A phenylalanine set between two acidic residues was the most distinctive feature of this site on the DUF2240 family protein from Methanolacinia. Every structure and binding effect described here was computed rather than measured.

Target sequence: MTLQMTIAAPFRNMGRNRLKKSEIVFYLAIDRHWMNREQAEKVISMADAEGLIRKEGDYFSIPEEFSKIDIPLGYKPSSEIFEKKDPVESLAAAIAEKNGIEINAVISEMNALMEDEFDGNLLPEAAIVILAREYGVGFEEYLDELKKSIGKID

Starting minibinder: NLIEEFMKMFKEASKSGSAKDALRALYKYVKRKSKEDGVSDKELRKELRLLFLAFLDFMEEEAQ

A model of the two together, with the target as the first chain:
Amino acid sequence: MTLQMTIAAPFRNMGRNRLKKSEIVFYLAIDRHWMNREQAEKVISMADAEGLIRKEGDYFSIPEEFSKIDIPLGYKPSSEIFEKKDPVESLAAAIAEKNGIEINAVISEMNALMEDEFDGNLLPEAAIVILAREYGVGFEEYLDELKKSIGKID
Amino acid sequence: NLIEEFMKMFKEASKSGSAKDALRALYKYVKRKSKEDGVSDKELRKELRLLFLAFLDFMEEEAQ
Repeated sequence: MTLQMTIAAPFRNMGRNRLKKSEIVFYLAIDRHWMNREQAEKVISMADAEGLIRKEGDYFSIPEEFSKIDIPLGYKPSSEIFEKKDPVESLAAAIAEKNGIEINAVISEMNALMEDEFDGNLLPEAAIVILAREYGVGFEEYLDELKKSIGKID
Repeated sequence: NLIEEFMKMFKEASKSGSAKDALRALYKYVKRKSKEDGVSDKELRKELRLLFLAFLDFMEEEAQ
């Protein structure tokens, strides 16, 4: 969300869906002073990796639906955009908050499910969705990141 | 493709139990089949990853 607002801003400011890397960096680091050059390049790299923008030769393009989001007046990215949030932990926190229990208790239940019923072969991304269903917590907003997490191959 | 096949199996298995029960049944099926076919642990983990991706797709459809 915050990364999407940050990367969309230069495209919206210039009224174009395609920008050179240098134009994006200039907007983020020079024009707005939101970050330094290194951080601006990291934002571009992160947005590309998440599919928010796409490298096309010397340009990056943004799908129109990602650039149309509301950017609040006075928006300024925080340093937290450089921290990659774990979708399993994020959904576990949501379960814990809605049910008034400790996040460590949710994690313990997740680990028990993985070990006791699936021989340790169940991935946390699937386990936490099972728990969300059992606790009556919505999980749809986490599914894209959970699927990406499973799809990472090392 | 294998994900589509898993999705069909989830839809059938979930008729008689919870989504967790369906996943557990398909997990046991995949594990048993891998032993019968003599596939490596690495190949089994790849197949299980696809199973879990299909499970998330199934849960997404169920929530709509």

The binder had 64 residues, so positions above 100 belong to the target. Its second helix laid L23, R24 and Y27 against that phenylalanine, F118, while K20 paired with E117 and E134, and K31 with D119. Its third helix placed F52, F55, L56 and M59 along a hydrophobic surface including L123, A126, V129 and L143, with D57 and E60 pairing with K147.

Round 1 introduced L44F, R49K and F52Y, and predicted binding improved. On the third helix, Y52 kept the old ring's packing and added a hydrogen bond to the N121 backbone. K49 stayed against I150 and bonded to the I153 backbone, while F44 only grazed N121. The new hydrogen bonds plausibly helped, though no substitution was isolated. All three were carried forward.

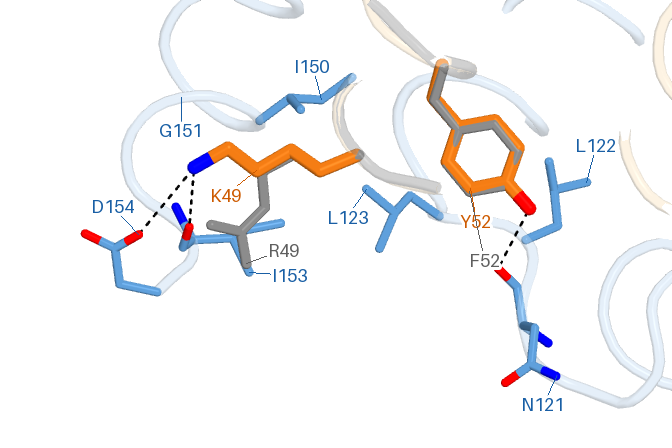
F52Y and R49K, with old side chains gray, new ones orange, and target residues including N121, I150 and I153 blue. Each close-up shows one of several predicted models, with close polar atoms joined by dashes; a bond that most other predictions lack is treated as absent in the text.

In round 2, the computed effect of L2T, K20R, K28F and Y29Q on binding was positive. R20 kept the salt bridges to E117 and E134, and its larger side chain also reached L113. F28 met D119, where lysine had made no lasting contact, while positions 2 and 29 stayed off the target. Either added contact may have contributed, and this design became the running best.

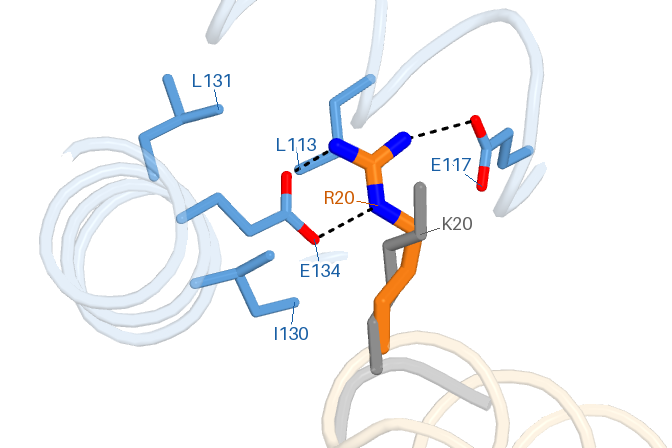
K20R among target residues L113, E117, I130 and E134.

The round 3 binder, bearing R24S, L53I, D57E and E60F, was predicted to stick far worse than the running best. Serine gave up the salt bridge that R24 now made with E117, and F60 traded its bridge to K147 for packing around F139. I53 and E57 preserved their predecessors' contacts, so the lost charge pairs seemed the likelier cause.

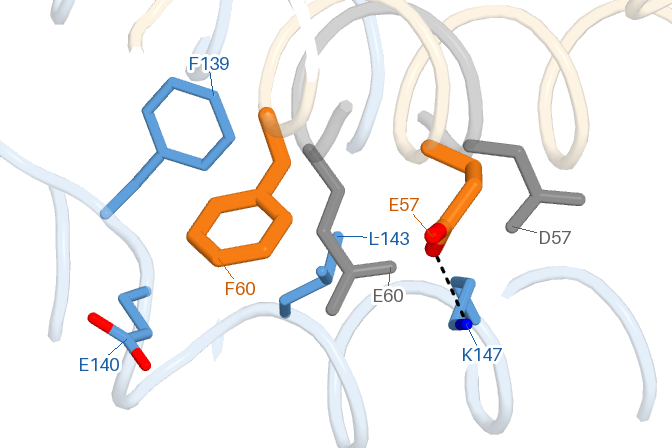
E60F and D57E beside target residues F139, L143 and K147.

Round 4, with K46Q, A54G and E62L, was expected to come out about level with the running best, and was not kept. Positions 46 and 54 had no stable target contact before or after. L62 merely brushed R133 where glutamate had formed a salt bridge, suggesting that this pair near the binder's end mattered little.

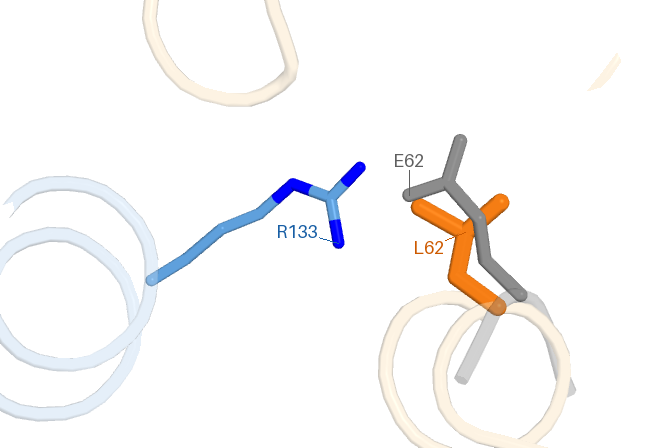
E62L beside the target's R133.

For round 5, with R20D, R24Y and Y52L, the predicted verdict was a greatly impaired binder. D20 found R133 but put a negative charge beside E134, and neither it nor Y24 could form a salt bridge with E117. L52 retained only L123 from the tyrosine's footprint. Both helices lost interactions, so the blame could not be assigned.

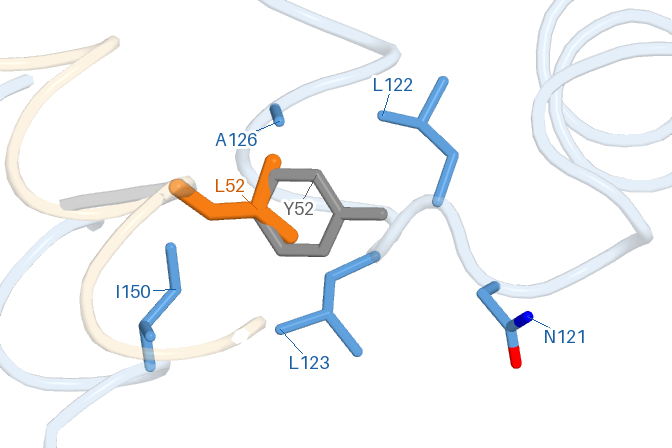
Y52L with target residues N121, L122, L123 and A126.

After R24Q, F44H and E60P in round 6, modelled binding was sharply reduced. Q24 replaced the E117 salt bridge with a backbone hydrogen bond, and H44 lost a faint contact with N121. P60 gave up the pairing with K147, and proline, which lacks an amide hydrogen, may also have strained the third helix.

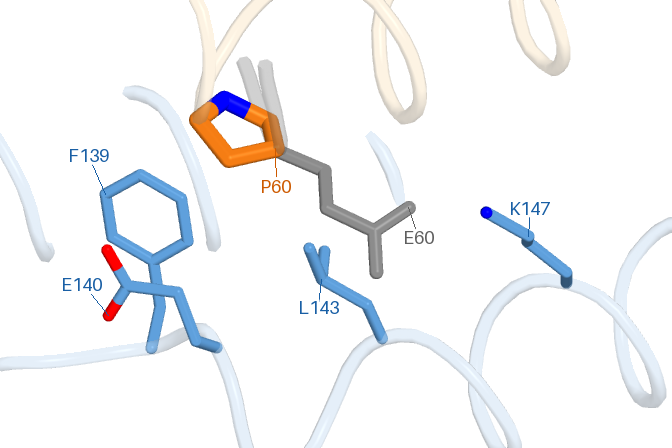
E60P near target residues E140, L143 and K147.

In round 7, the predicted effect of R20H, K31L, M59F and E60Y was negative. H20 managed a hydrogen bond to E117 in place of arginine's salt bridges, and L31 lost the pairing with D119. F59 kept methionine's partners, while Y60 exchanged the K147 bridge for hydrogen bonds to D144. These neutral contacts apparently did not repay the lost charge pairs.

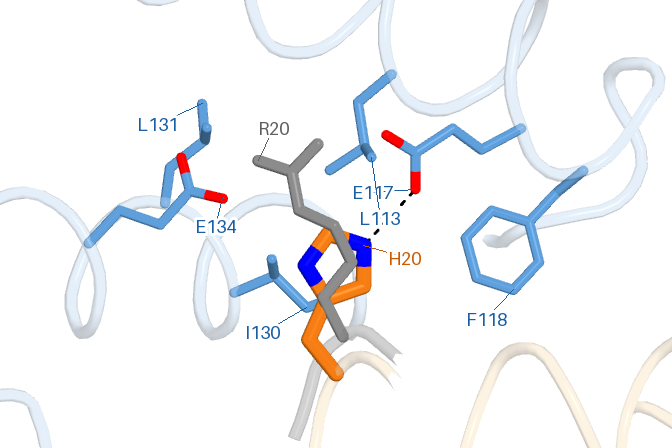
R20H among target residues E117, I130 and E134.

With A19L, F44K, L56F and E60D, the round 8 binder was modelled as holding on far worse than the running best. L19 gained R133, K44 left the target, and D60 still paired with K147. F56 lost V129 and spread toward E125 and A126, while Y27 on the neighbouring helix lost its hydrogen bonds. The bulkier ring may have shifted how the binder sat.

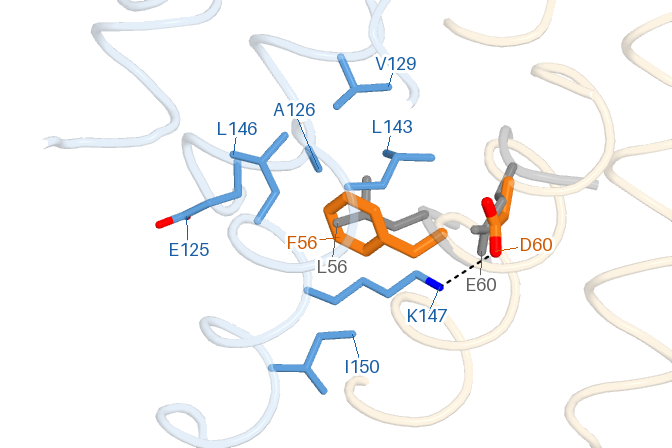
L56F and E60D with target residues A126, V129, L143 and K147.

Round 9 combined L23V, L48D, Y52L and L56W, and was expected to fall far behind the running best. The binder could not be placed reliably, so there were no new contacts to interpret. L23 had touched F118, L48 had skimmed N121, and Y52 and L56 had covered much of the hydrophobic surface, so disrupted packing was a reasonable guess.

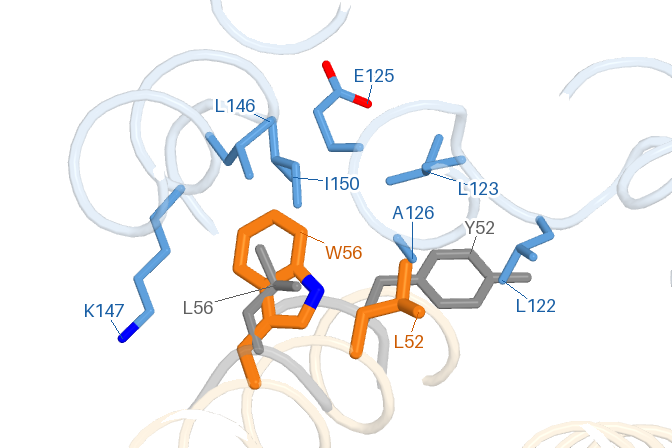
L56W and Y52L with target residues L122, L123, L146 and I150.

For R20Y, R24K, L53M and M59K in round 10, the computed verdict was a much weaker binder. K24 preserved arginine's contacts, but Y20 lost the salt bridges at its position, and M53 kept I150 without K147. K59 left V129, R133 and F139 for E140, perhaps because a charged tip suited methionine's largely nonpolar niche poorly.

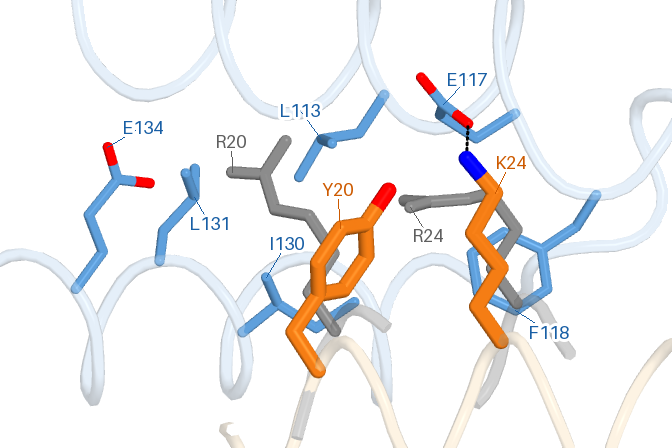
R20Y and R24K near target residues E117, F118 and E134.

Following R20Y, F44Y, K49I and E60A in round 11, predicted binding dropped steeply. Y20 again offered E117 only a hydrogen bond, and Y44 remained marginal. I49 touched I153 but could not donate lysine's hydrogen bonds, which in the running best reached the backbones of G151 and I153. A60 lost the K147 bridge, leaving several possible causes.

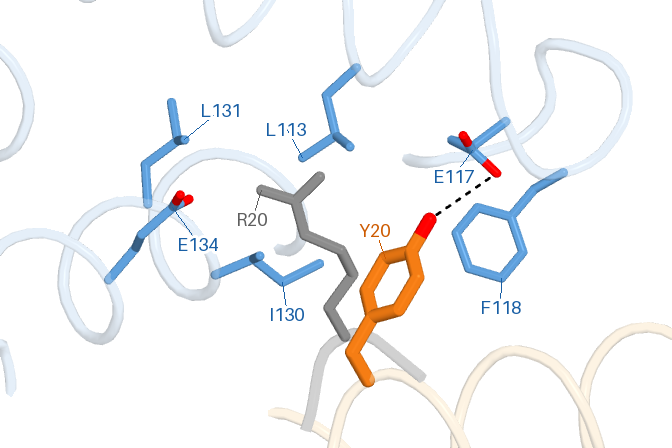
R20Y beside target residues E117, F118 and I130.

In round 12, the modelled effect of R20Y, K49L and D57Y was negative. Y20 lay against L113, F118 and I130, L49 against L123 and I153, and Y57 against K147. Each replaced salt bridges or hydrogen bonds with packing alone, apparently a poor trade. The contacts did not clearly explain why the loss was milder than in round 11.

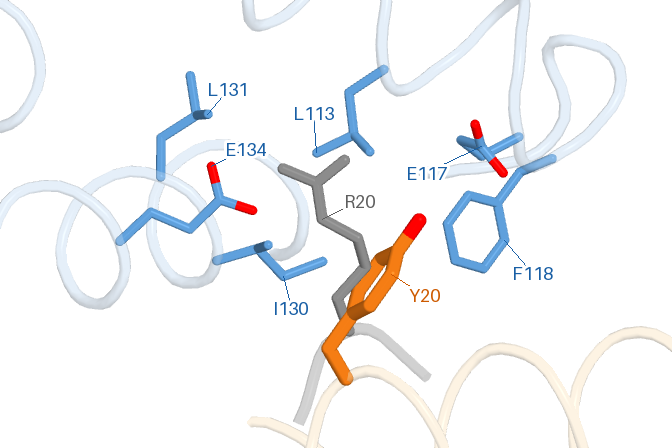
R20Y with target residues L113, F118, I130 and E134.

The round 13 binder, carrying K46Q, E47T and E62L, was predicted to stick about as well as the running best, which stayed in place. Positions 46 and 47 remained off the interface. L62 again removed the R133 salt bridge without evident cost, in agreement with round 4.

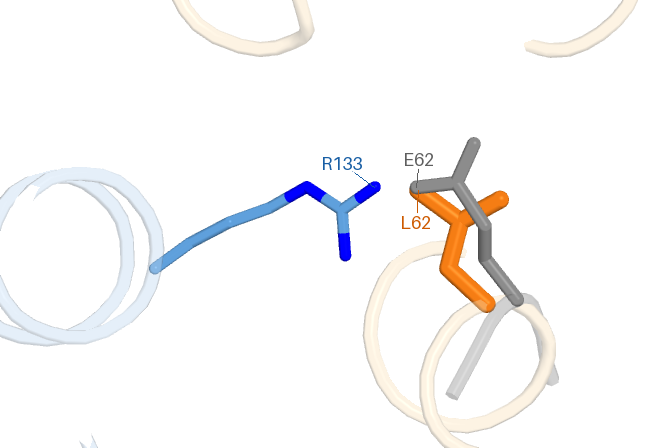
E62L next to the target's R133.

Round 14, with R20L, Y27H, L56M and E62D, was expected to trail the running best by a wide margin. L20 could not pair with the target's glutamates, and H27 stayed against F118 and N121 without tyrosine's hydrogen bonds. M56 left L143 and L146 for E125 and A126. D62 kept its bridge to R133, making the other three the stronger suspects.

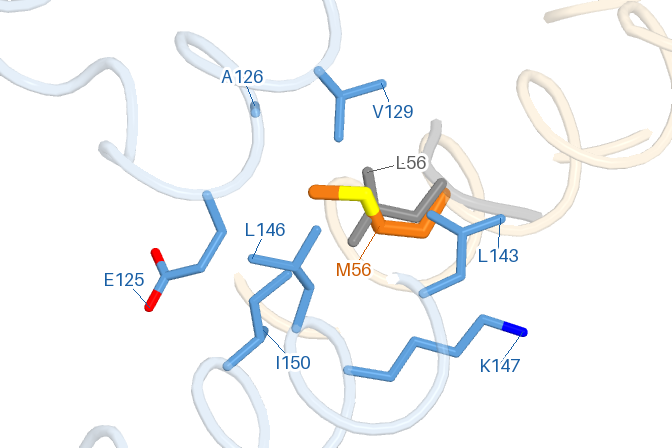
L56M among target residues A126, V129, L143 and L146.

For round 15, with R24E, K31E, K49I and L56K, the predicted verdict was a severely impaired binder. No dependable placement emerged, so any explanation rested on the earlier geometry. There, E24 and E31 would have faced the acidic E117 and D119, I49 would have forfeited lysine's hydrogen bonds, and K56 would have put a charge among hydrophobic residues beside K147.

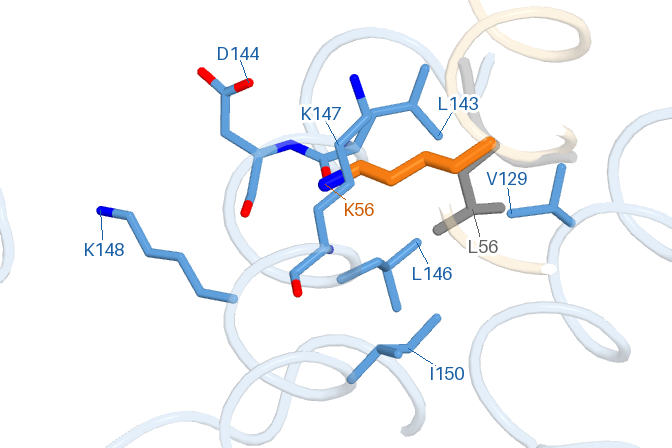
L56K, laid onto the earlier design's pose, with target residues V129, L143, K147 and I150.

After L23Y, R24Y and Y27F in round 16, computed binding was greatly reduced. Y23 kept F118 and added L122, but Y24 lost the E117 salt bridge. F27, lacking the hydroxyl, lost its hydrogen bonds and its contact with F118. Aromatic packing alone seemed insufficient around this partly polar patch.

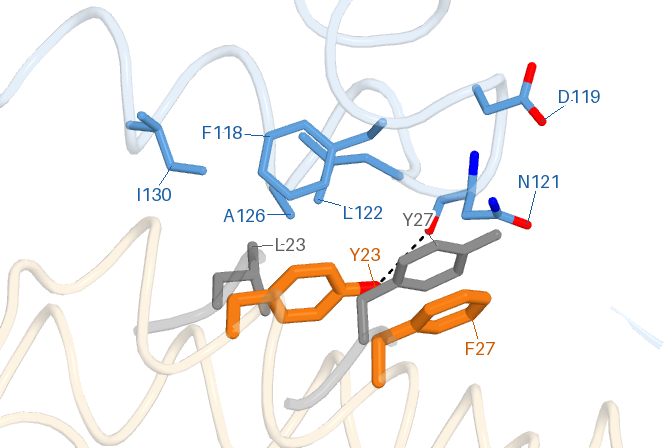
L23Y and Y27F near target residues F118, N121 and L122.

The best design overall came from round 2 and carried L2T, K20R, K28F, Y29Q, L44F, R49K and F52Y. It was predicted to bind better than the start, with a confidently modelled interface.

Final sequence: NTIEEFMKMFKEASKSGSARDALRALYFQVKRKSKEDGVSDKEFRKELKLLYLAFLDFMEEEAQ

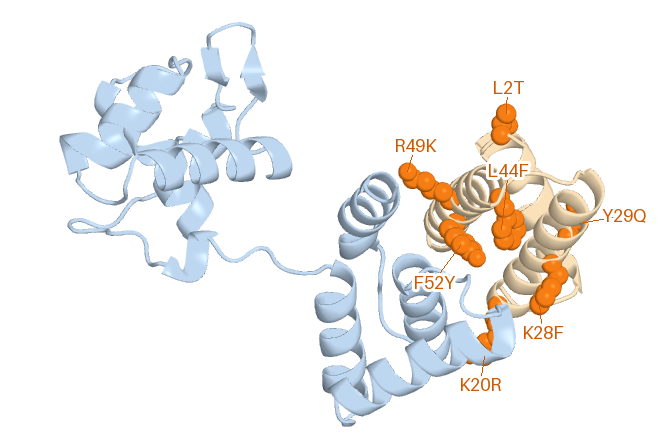
The whole final complex, with the target pale blue, the binder pale orange and side chains that differ from the start as orange spheres.

Because substitutions always came in groups, the preferences at single positions remained inferences. On the binder's second helix, the predictions favored positive side chains at 20, 24 and 31, particularly arginine at 20, facing the target's E117, D119 and E134, with L23 and a hydrogen-bonding Y27 against F118. On the third, they favored the hydrogen-bond donors K49 and Y52 beside the target's backbone, a hydrophobic face of L53, F55, L56 and M59, and acids at 57 and 60 facing K147. Positions 46, 47, 54 and 62 tolerated the changes tried. The predictions disfavored designs that reversed the second helix's charges, traded the main salt bridges for packing, put proline at 60, or replaced L56 with an aromatic, charged or more flexible side chain.